Biochemist: The target is a HicB family antitoxin from Eubacteriales, possibly just one domain of it. Where does our nanobody sit?

Structural biologist: Along an exposed strand and the helix beside it. Every structure and binding effect here comes from calculation, with nothing measured.

Biochemist: The target sequence is: MKNSDLLHYKGYTARPEYSVEDRVFYGTILGIDDMVDFQSESAKDLEEQFHKAVDDYLKFCAEIGKEPQKKYSGLFNVRIPPELHRELSLLAQAEGISLNKAVEQAIRTMVQS

The starting nanobody is: EVQLVESGGGLVEAGGSLRLSCVASGLTFSDYYMAWFRQVPGQEREFVSHITDDGFVRYYADSVKGRFTISRDNAKNAMYLQMNELKPDDTAVYYCAAVLATGKDGVVPGKIDFWGQGTQVTVSS

Backbone model:
């Protein structure tokens, strides 16, 4: 998944999709547990509907006193096979970087491809 | 006189589906955000979902996301709620609600301009 394939607005992200069956472009706000979706009959107008969806979400959260979900903190736990843990640790040591930095580099390669 | 009339409620077994309708009269339907709320006796009305005036943006409460789909047909002055994978906890009276889209007010119970009379949904286990 490439970052250039995503819509961005006020720290929120969505992936545009097309439904052949319904003949609409659509998307859902990514990276949050709340479910907000939007659609448009044209690709040109889909980004405008995304902006409206974000603004509607923020307004609704404010009205009900809910803290809007925004971004990931960058802090999370992973469980990987011990062999991979060892190999990555040894690679980080050989390159003079922390294990965290090596994980960041691997993730960056994956999300930028 | 503005009227919102719900229909489509009934008795259904857990895991089943229902489709609710709300037909509006006496207002310019396309000027309004529409919403569904539900209420169990002795509890406050609970927000379920809302849809923007043009139907292009929809929001769902955590308890129903992935199972319920809100929609509207402005040509028919109607809003719908497709309810799938129903659970006993979905048992409630479901209310149609309207709020003027251009206002700063959100889709919250104290800010709703018009309410329907409700339709009963009962999900047996």
């Amino acid at each position: 998944m490439k970052n250039s394939d995503l819509l961005h607005y006020k720290g929120y992200t969505a992936r545009p999709e097309y439904s052949v069956e319904d003949r609409v472009f659509y998307g859902t706000i990514l990276g949050i547990d709340d479910m907000v979706d939007f659609q448009s009959e044209s690709a040109k107008d889909l980004e405008e509907q995304f902006h409206k969806a974000v603004d509607d979400y923020l307004k609704f959260c404010a009205e009900i006193g809910k803290e809007p979900q925004k971004k990931y903190s960058g802090l999370f736990n992973v469980r990987i096979p011990p062999e991979l843990h060892r190999e990555l640790s040894l690679l980080a040591q050989a390159e003079g970087i922390s294990l965290n930095k090596a994980v960041e580099q691997a993730i960056r390669t994956m999300v930028q491809s | 006189e503005v009227q919102l009339v719900e229909s489509g409620g009934g008795l259904v077994e857990a895991g089943g589906s229902l489709r609710l309708s709300c037909v509006a009269s006496g207002l310019t339907f396309s000027d309004y955000y529409m919403a569904w709320f539900r209420q169990v006796p002795g509890q406050e009305r609970e927000f379920v979902s809302h849809i923007t005036d043009d139907g292009f943006v929809r929001y769902y409460a955590d308890s129903v996301k992935g199972r319920f789909t809100i929609s509207r047909d402005n040509a028919k002055n109607a809003m719908y709620l497709q309810m799938n994978e129903l659970k006993p906890d979905d048992t409630a009276v479901y209310y149609c609600a309207a709020v003027l889209a251009t206002g700063k007010d959100g889709v919250v119970p104290g800010k709703i301009d018009f309410w329907g009379q409700g339709t009963q949904v009962t999900v047996s286990s």

Numbering runs sequentially along each chain, without an antibody scheme. How do they meet?

Structural biologist: Binder residues 56, 58 and 60, in and just after CDR2, pair backbone to backbone with target Q39, D37 and M35. CDR2, CDR3 and the framework also cover the helix around target F60.

Biochemist: What does the binder swap V99I, in CDR3, do?

Structural biologist: It gives a large predicted gain and enters the parent sequence, our best design so far. Neither side chain holds a steady target contact here, so contacts don't explain it. The extra methyl might help the loop pack.

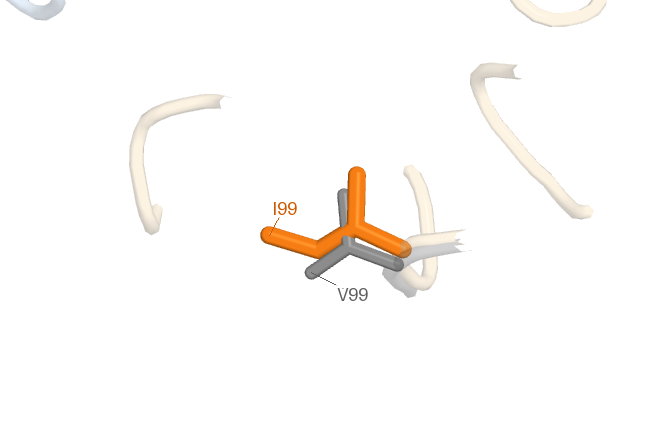
V99I has no target residue near enough to draw; close-ups show old side chains in gray, new ones in orange and target residues in blue. Each close-up shows one of several predicted models, with close polar atoms joined by dashes; the text counts only contacts that most of the models share.

Biochemist: And D54K and F56Y in CDR2, with G106N in CDR3?

Structural biologist: Predicted affinity falls sharply, with no reliable pose, so the parent stays. Binder D54 grazed target Q49, F56 lay against target Q39 and Q49, and G106's backbone bonded to target E63. Reversing a charge near target K52 could hurt, as could losing glycine's flexibility.

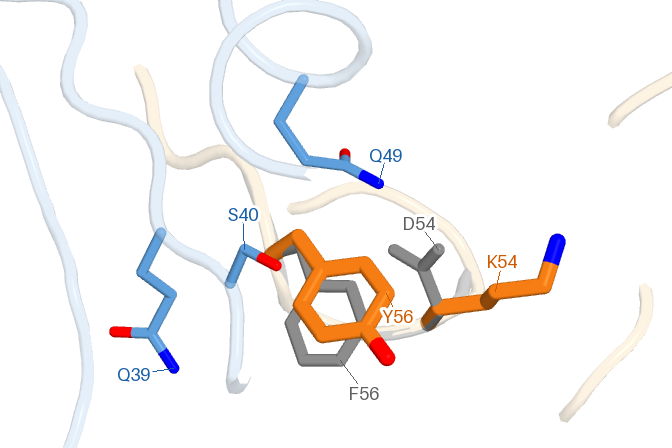
F56Y and D54K, overlaid on the parent pose, with target Q39, S40 and Q49.

Biochemist: What about Y33N in CDR1 with V57I in CDR2?

Structural biologist: A predicted gain, and both are carried forward. Binder position 33 only brushes target D56 either way. Isoleucine keeps valine's contacts with target K52 and A53 and reaches F38, plausibly filling the space better. Binder A35 now meets target F60 as V108 leaves it, while binder F37 and H50 settle against target I64 and D56. Neither swap can take sole credit.

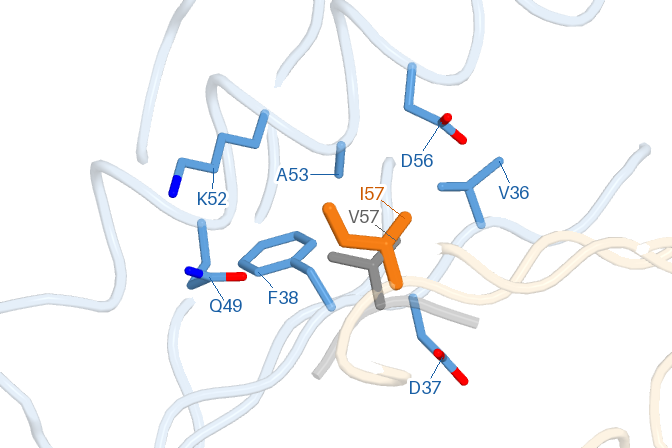
V57I among target residues including F38, K52 and A53.

Biochemist: How about R58V and Y59D in CDR2, plus I112L in CDR3?

Structural biologist: That mutant is computed to be strongly unfavorable, has no trustworthy pose and is dropped. Binder R58 formed a salt bridge with target D37. Y59 hydrogen-bonded to target D34 and nestled against V36, Y57, F60 and C61, a largely nonpolar pocket that probably suits aspartate poorly. Binder I112 merely skimmed target I64.

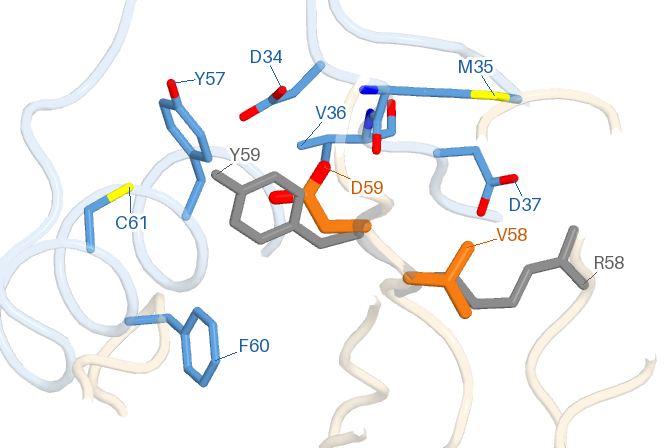
Y59D and R58V, overlaid on the parent pose, with target D34, V36, D37, Y57 and F60.

Biochemist: And V107Y alone, in CDR3?

Structural biologist: Predicted affinity holds steady, so valine stays. It hardly reached target A62, whereas tyrosine hydrogen-bonds to target E63. An exposed bond may do little more than replace one to water.

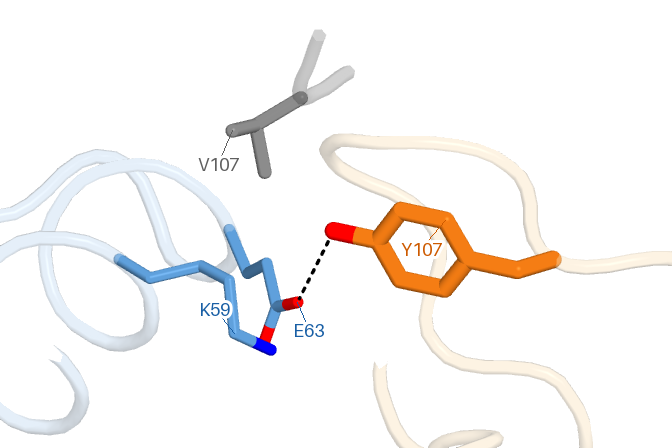
V107Y, with the old binder overlaid on the new pose, beside target K59 and E63.

Biochemist: What happens with A35D in CDR1 and G55K and Y59K in CDR2?

Structural biologist: A large predicted loss, without a dependable pose, and the parent stands. Binder G55 had no lasting contact, but A35 and Y59 both touched target F60. Burying charges around that ring is likely costly.

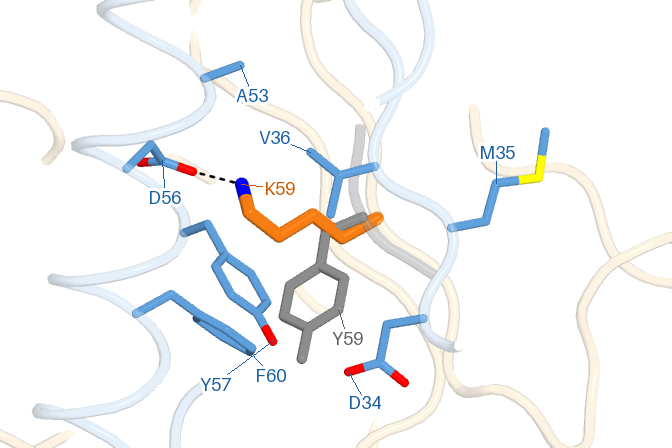
Y59K with target residues including D34, V36, Y57 and F60.

Biochemist: And T52H with I57Y, both in CDR2?

Structural biologist: Predicted affinity falls steeply and the pose becomes uncertain, so neither is kept. Binder T52 rested on target D56, and I57 fitted against target F38, K52 and A53. Two rings may be too bulky there.

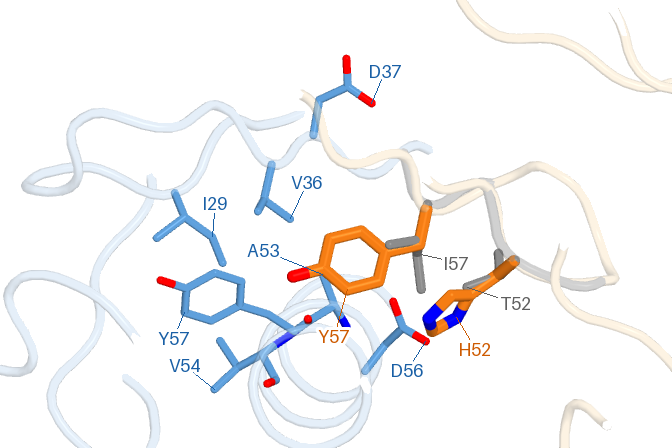
I57Y and T52H, overlaid on the parent pose, with target V36, D37, A53 and D56.

Biochemist: What does the reversion I99V do alongside V107A?

Structural biologist: There is no clear predicted change, and the parent is retained. Binder I99 now lies against target F60, while valine only grazes target E63. Alanine gives up V107's faint touch on target A62. Isoleucine's earlier benefit may depend on its surroundings, or V107A may offset its removal.

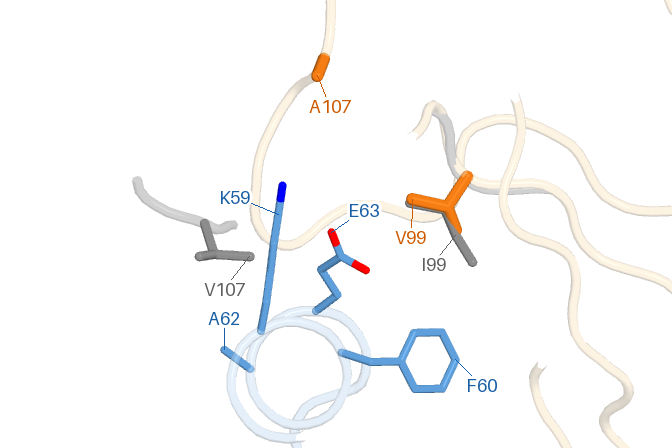
I99V and V107A with target K59, F60, A62 and E63.

Biochemist: How about F56L in CDR2, with G103D and V107H in CDR3?

Structural biologist: Predicted affinity rises, and all three join the parent sequence. Leucine lets go of target Q49 but keeps the packing and backbone bond with Q39. Binder position 103, lately without a steady partner, gains a salt bridge to target K59, and H107 hydrogen-bonds to target E63. Matching those helix charges may help, though tyrosine's bond to E63 brought no gain, and no swap is isolated.

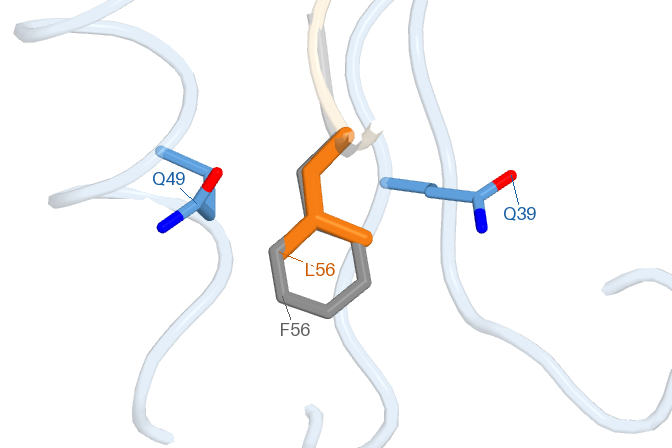
F56L beside target Q39 and Q49.

Biochemist: And two prolines, Y59P in CDR2 and G110P in CDR3?

Structural biologist: They are computed to be highly unfavorable, yield no convincing pose and are discarded. Binder Y59's ring leaves its pocket, and G110's backbone had bonded to target E63. Proline lacks an amide hydrogen and restricts the backbone, which could disturb either the strand or the loop.

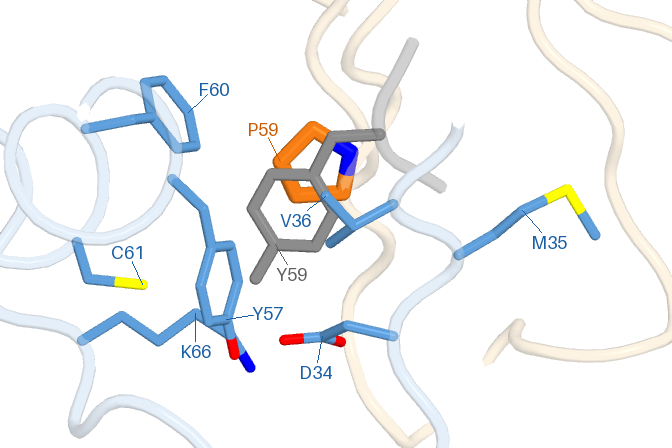
Y59P with target residues including D34, V36, Y57, F60 and C61.

Biochemist: What about G110Q by itself?

Structural biologist: Predicted affinity is essentially unchanged, and glycine stays. Binder positions 110 and 107 both lose their hydrogen bonds to target E63, which glutamine just brushes. Those bonds therefore seem dispensable.

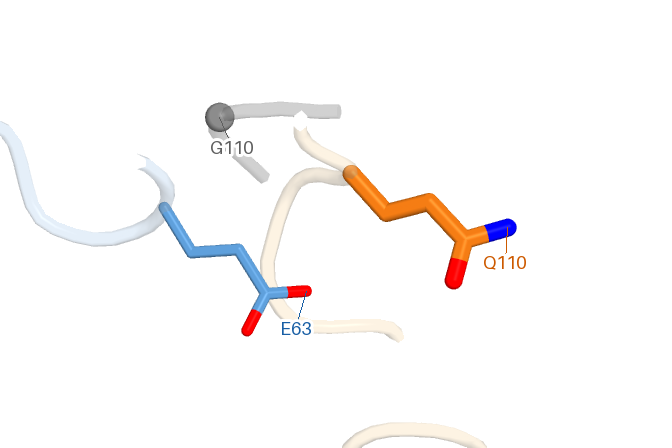
G110Q, with the old binder overlaid on the new pose, beside target E63.

Biochemist: And N33S with R58T?

Structural biologist: A predicted loss, so the parent remains. Threonine preserves the backbone bond to target D37 but loses arginine's salt bridge and packing, the likeliest cause. Serine also drops a faint contact with target D56, and binder H50 stops packing there.

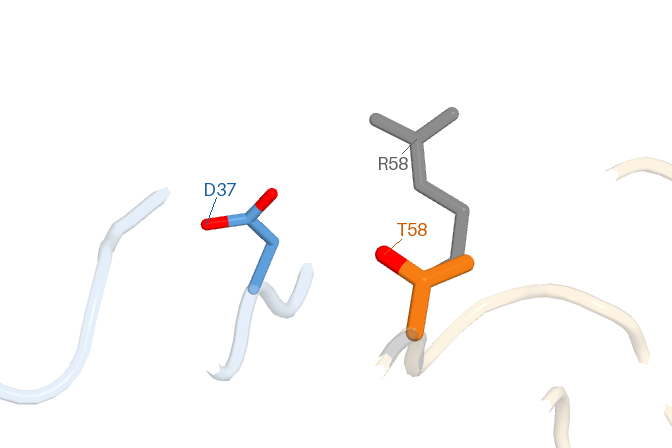
R58T beside target D37.

Biochemist: What comes of A35V, H50L and I57H?

Structural biologist: Predicted affinity falls a long way, no pose is credible, and the mutant is set aside. Binder A35 and H50, in CDR2, both touched target F60. Leucine cannot make H50's hydrogen bond to target D56, and histidine puts a polar ring where I57 met target F38 and A53. Crowding or mismatched polarity could be responsible.

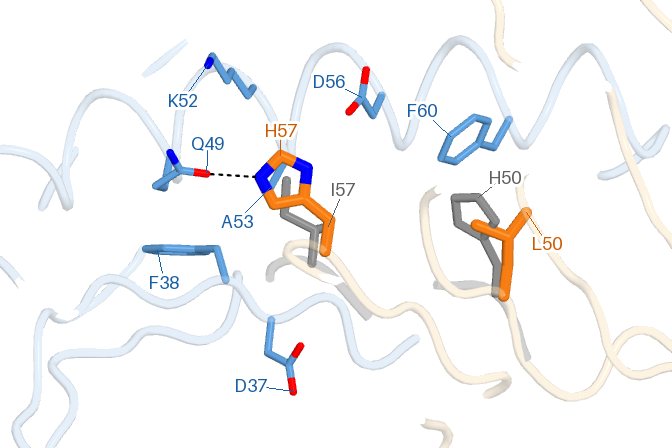
I57H and H50L with target residues including F38, A53, D56 and F60.

Biochemist: And H50W with H107Y?

Structural biologist: The predicted loss is large, and both histidines stay. Tryptophan still contacts target D56 and F60 but loses the hydrogen bond. Binder A35, T52 and Y59 lose packing on target F60, D56 and C61 respectively. Tyrosine keeps the bond to target E63 and was tolerated earlier, so I suspect the bulky tryptophan.

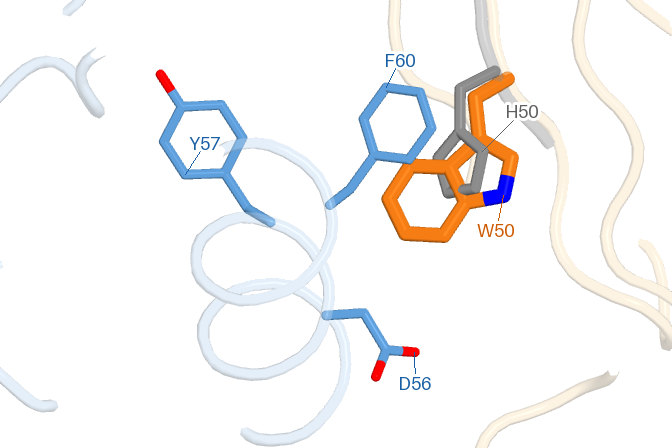
H50W with target D56, Y57 and F60.

Biochemist: How do L56A, R58H and H107N fare?

Structural biologist: They are computed to be unfavorable and aren't adopted. Both strand backbone bonds survive, but alanine no longer packs against target Q39, and histidine offers target D37 a hydrogen bond instead of a salt bridge. Asparagine misses target E63, and binder D103 parts from target K59. Several small costs may add up.

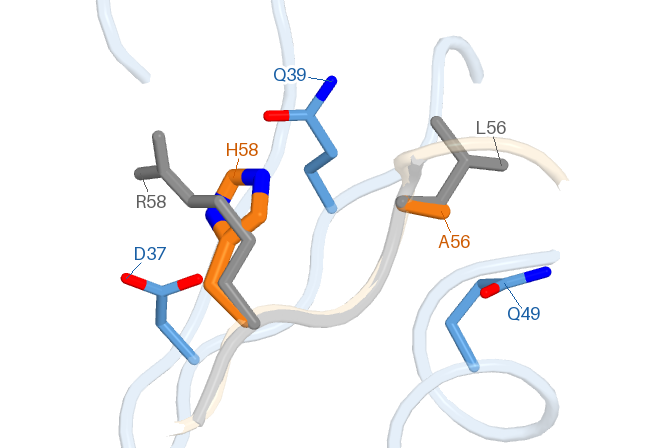
R58H and L56A with target D37, Q39 and Q49.

Biochemist: And K111R in CDR3?

Structural biologist: No appreciable predicted change, so lysine stays. It scarcely reached target E63, and arginine finds no stable partner. Binder I57, I99 and D103 lose contacts with target F38, F60 and K59, which cautions against leaning on any one of those.

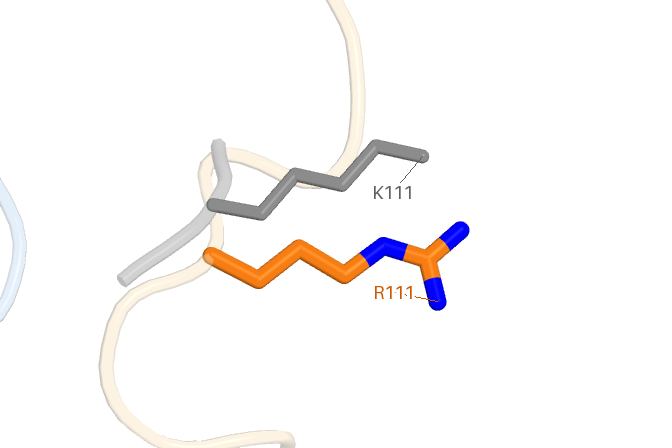
K111R, with no target residue near enough to draw.

Biochemist: Which design comes out best?

Structural biologist: The one carrying Y33N, F56L, V57I, V99I, G103D and V107H, with a confidently modelled interface and a large predicted gain over the start.

Its sequence is: EVQLVESGGGLVEAGGSLRLSCVASGLTFSDYNMAWFRQVPGQEREFVSHITDDGLIRYYADSVKGRFTISRDNAKNAMYLQMNELKPDDTAVYYCAAILATDKDGHVPGKIDFWGQGTQVTVSS

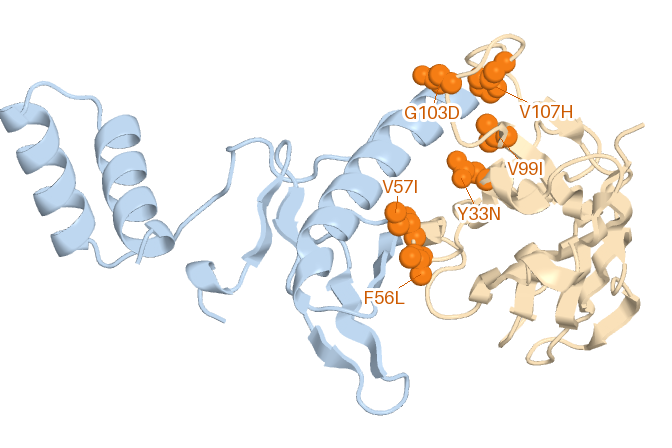
The final complex, with the target pale blue, the binder pale orange and side chains changed from the start as orange spheres.

Biochemist: So what does this target want?

Structural biologist: The predictions favor backbone pairing along target M35 to Q39, with nonpolar binder L56 and I57, arginine at 58 for target D37, and tyrosine at 59 in the pocket between strand and helix. They favor surrounding target F60 with binder A35, F47, I99 and H50, which also bonds to target D56. Binder D103 and H107 complement target K59 and E63, though those contacts look less essential. Mostly on the evidence of combined swaps, they disfavor charges near target F60, proline at binder 59, bulkier rings at binder 50, 52 and 57, and giving up the arginine at 58.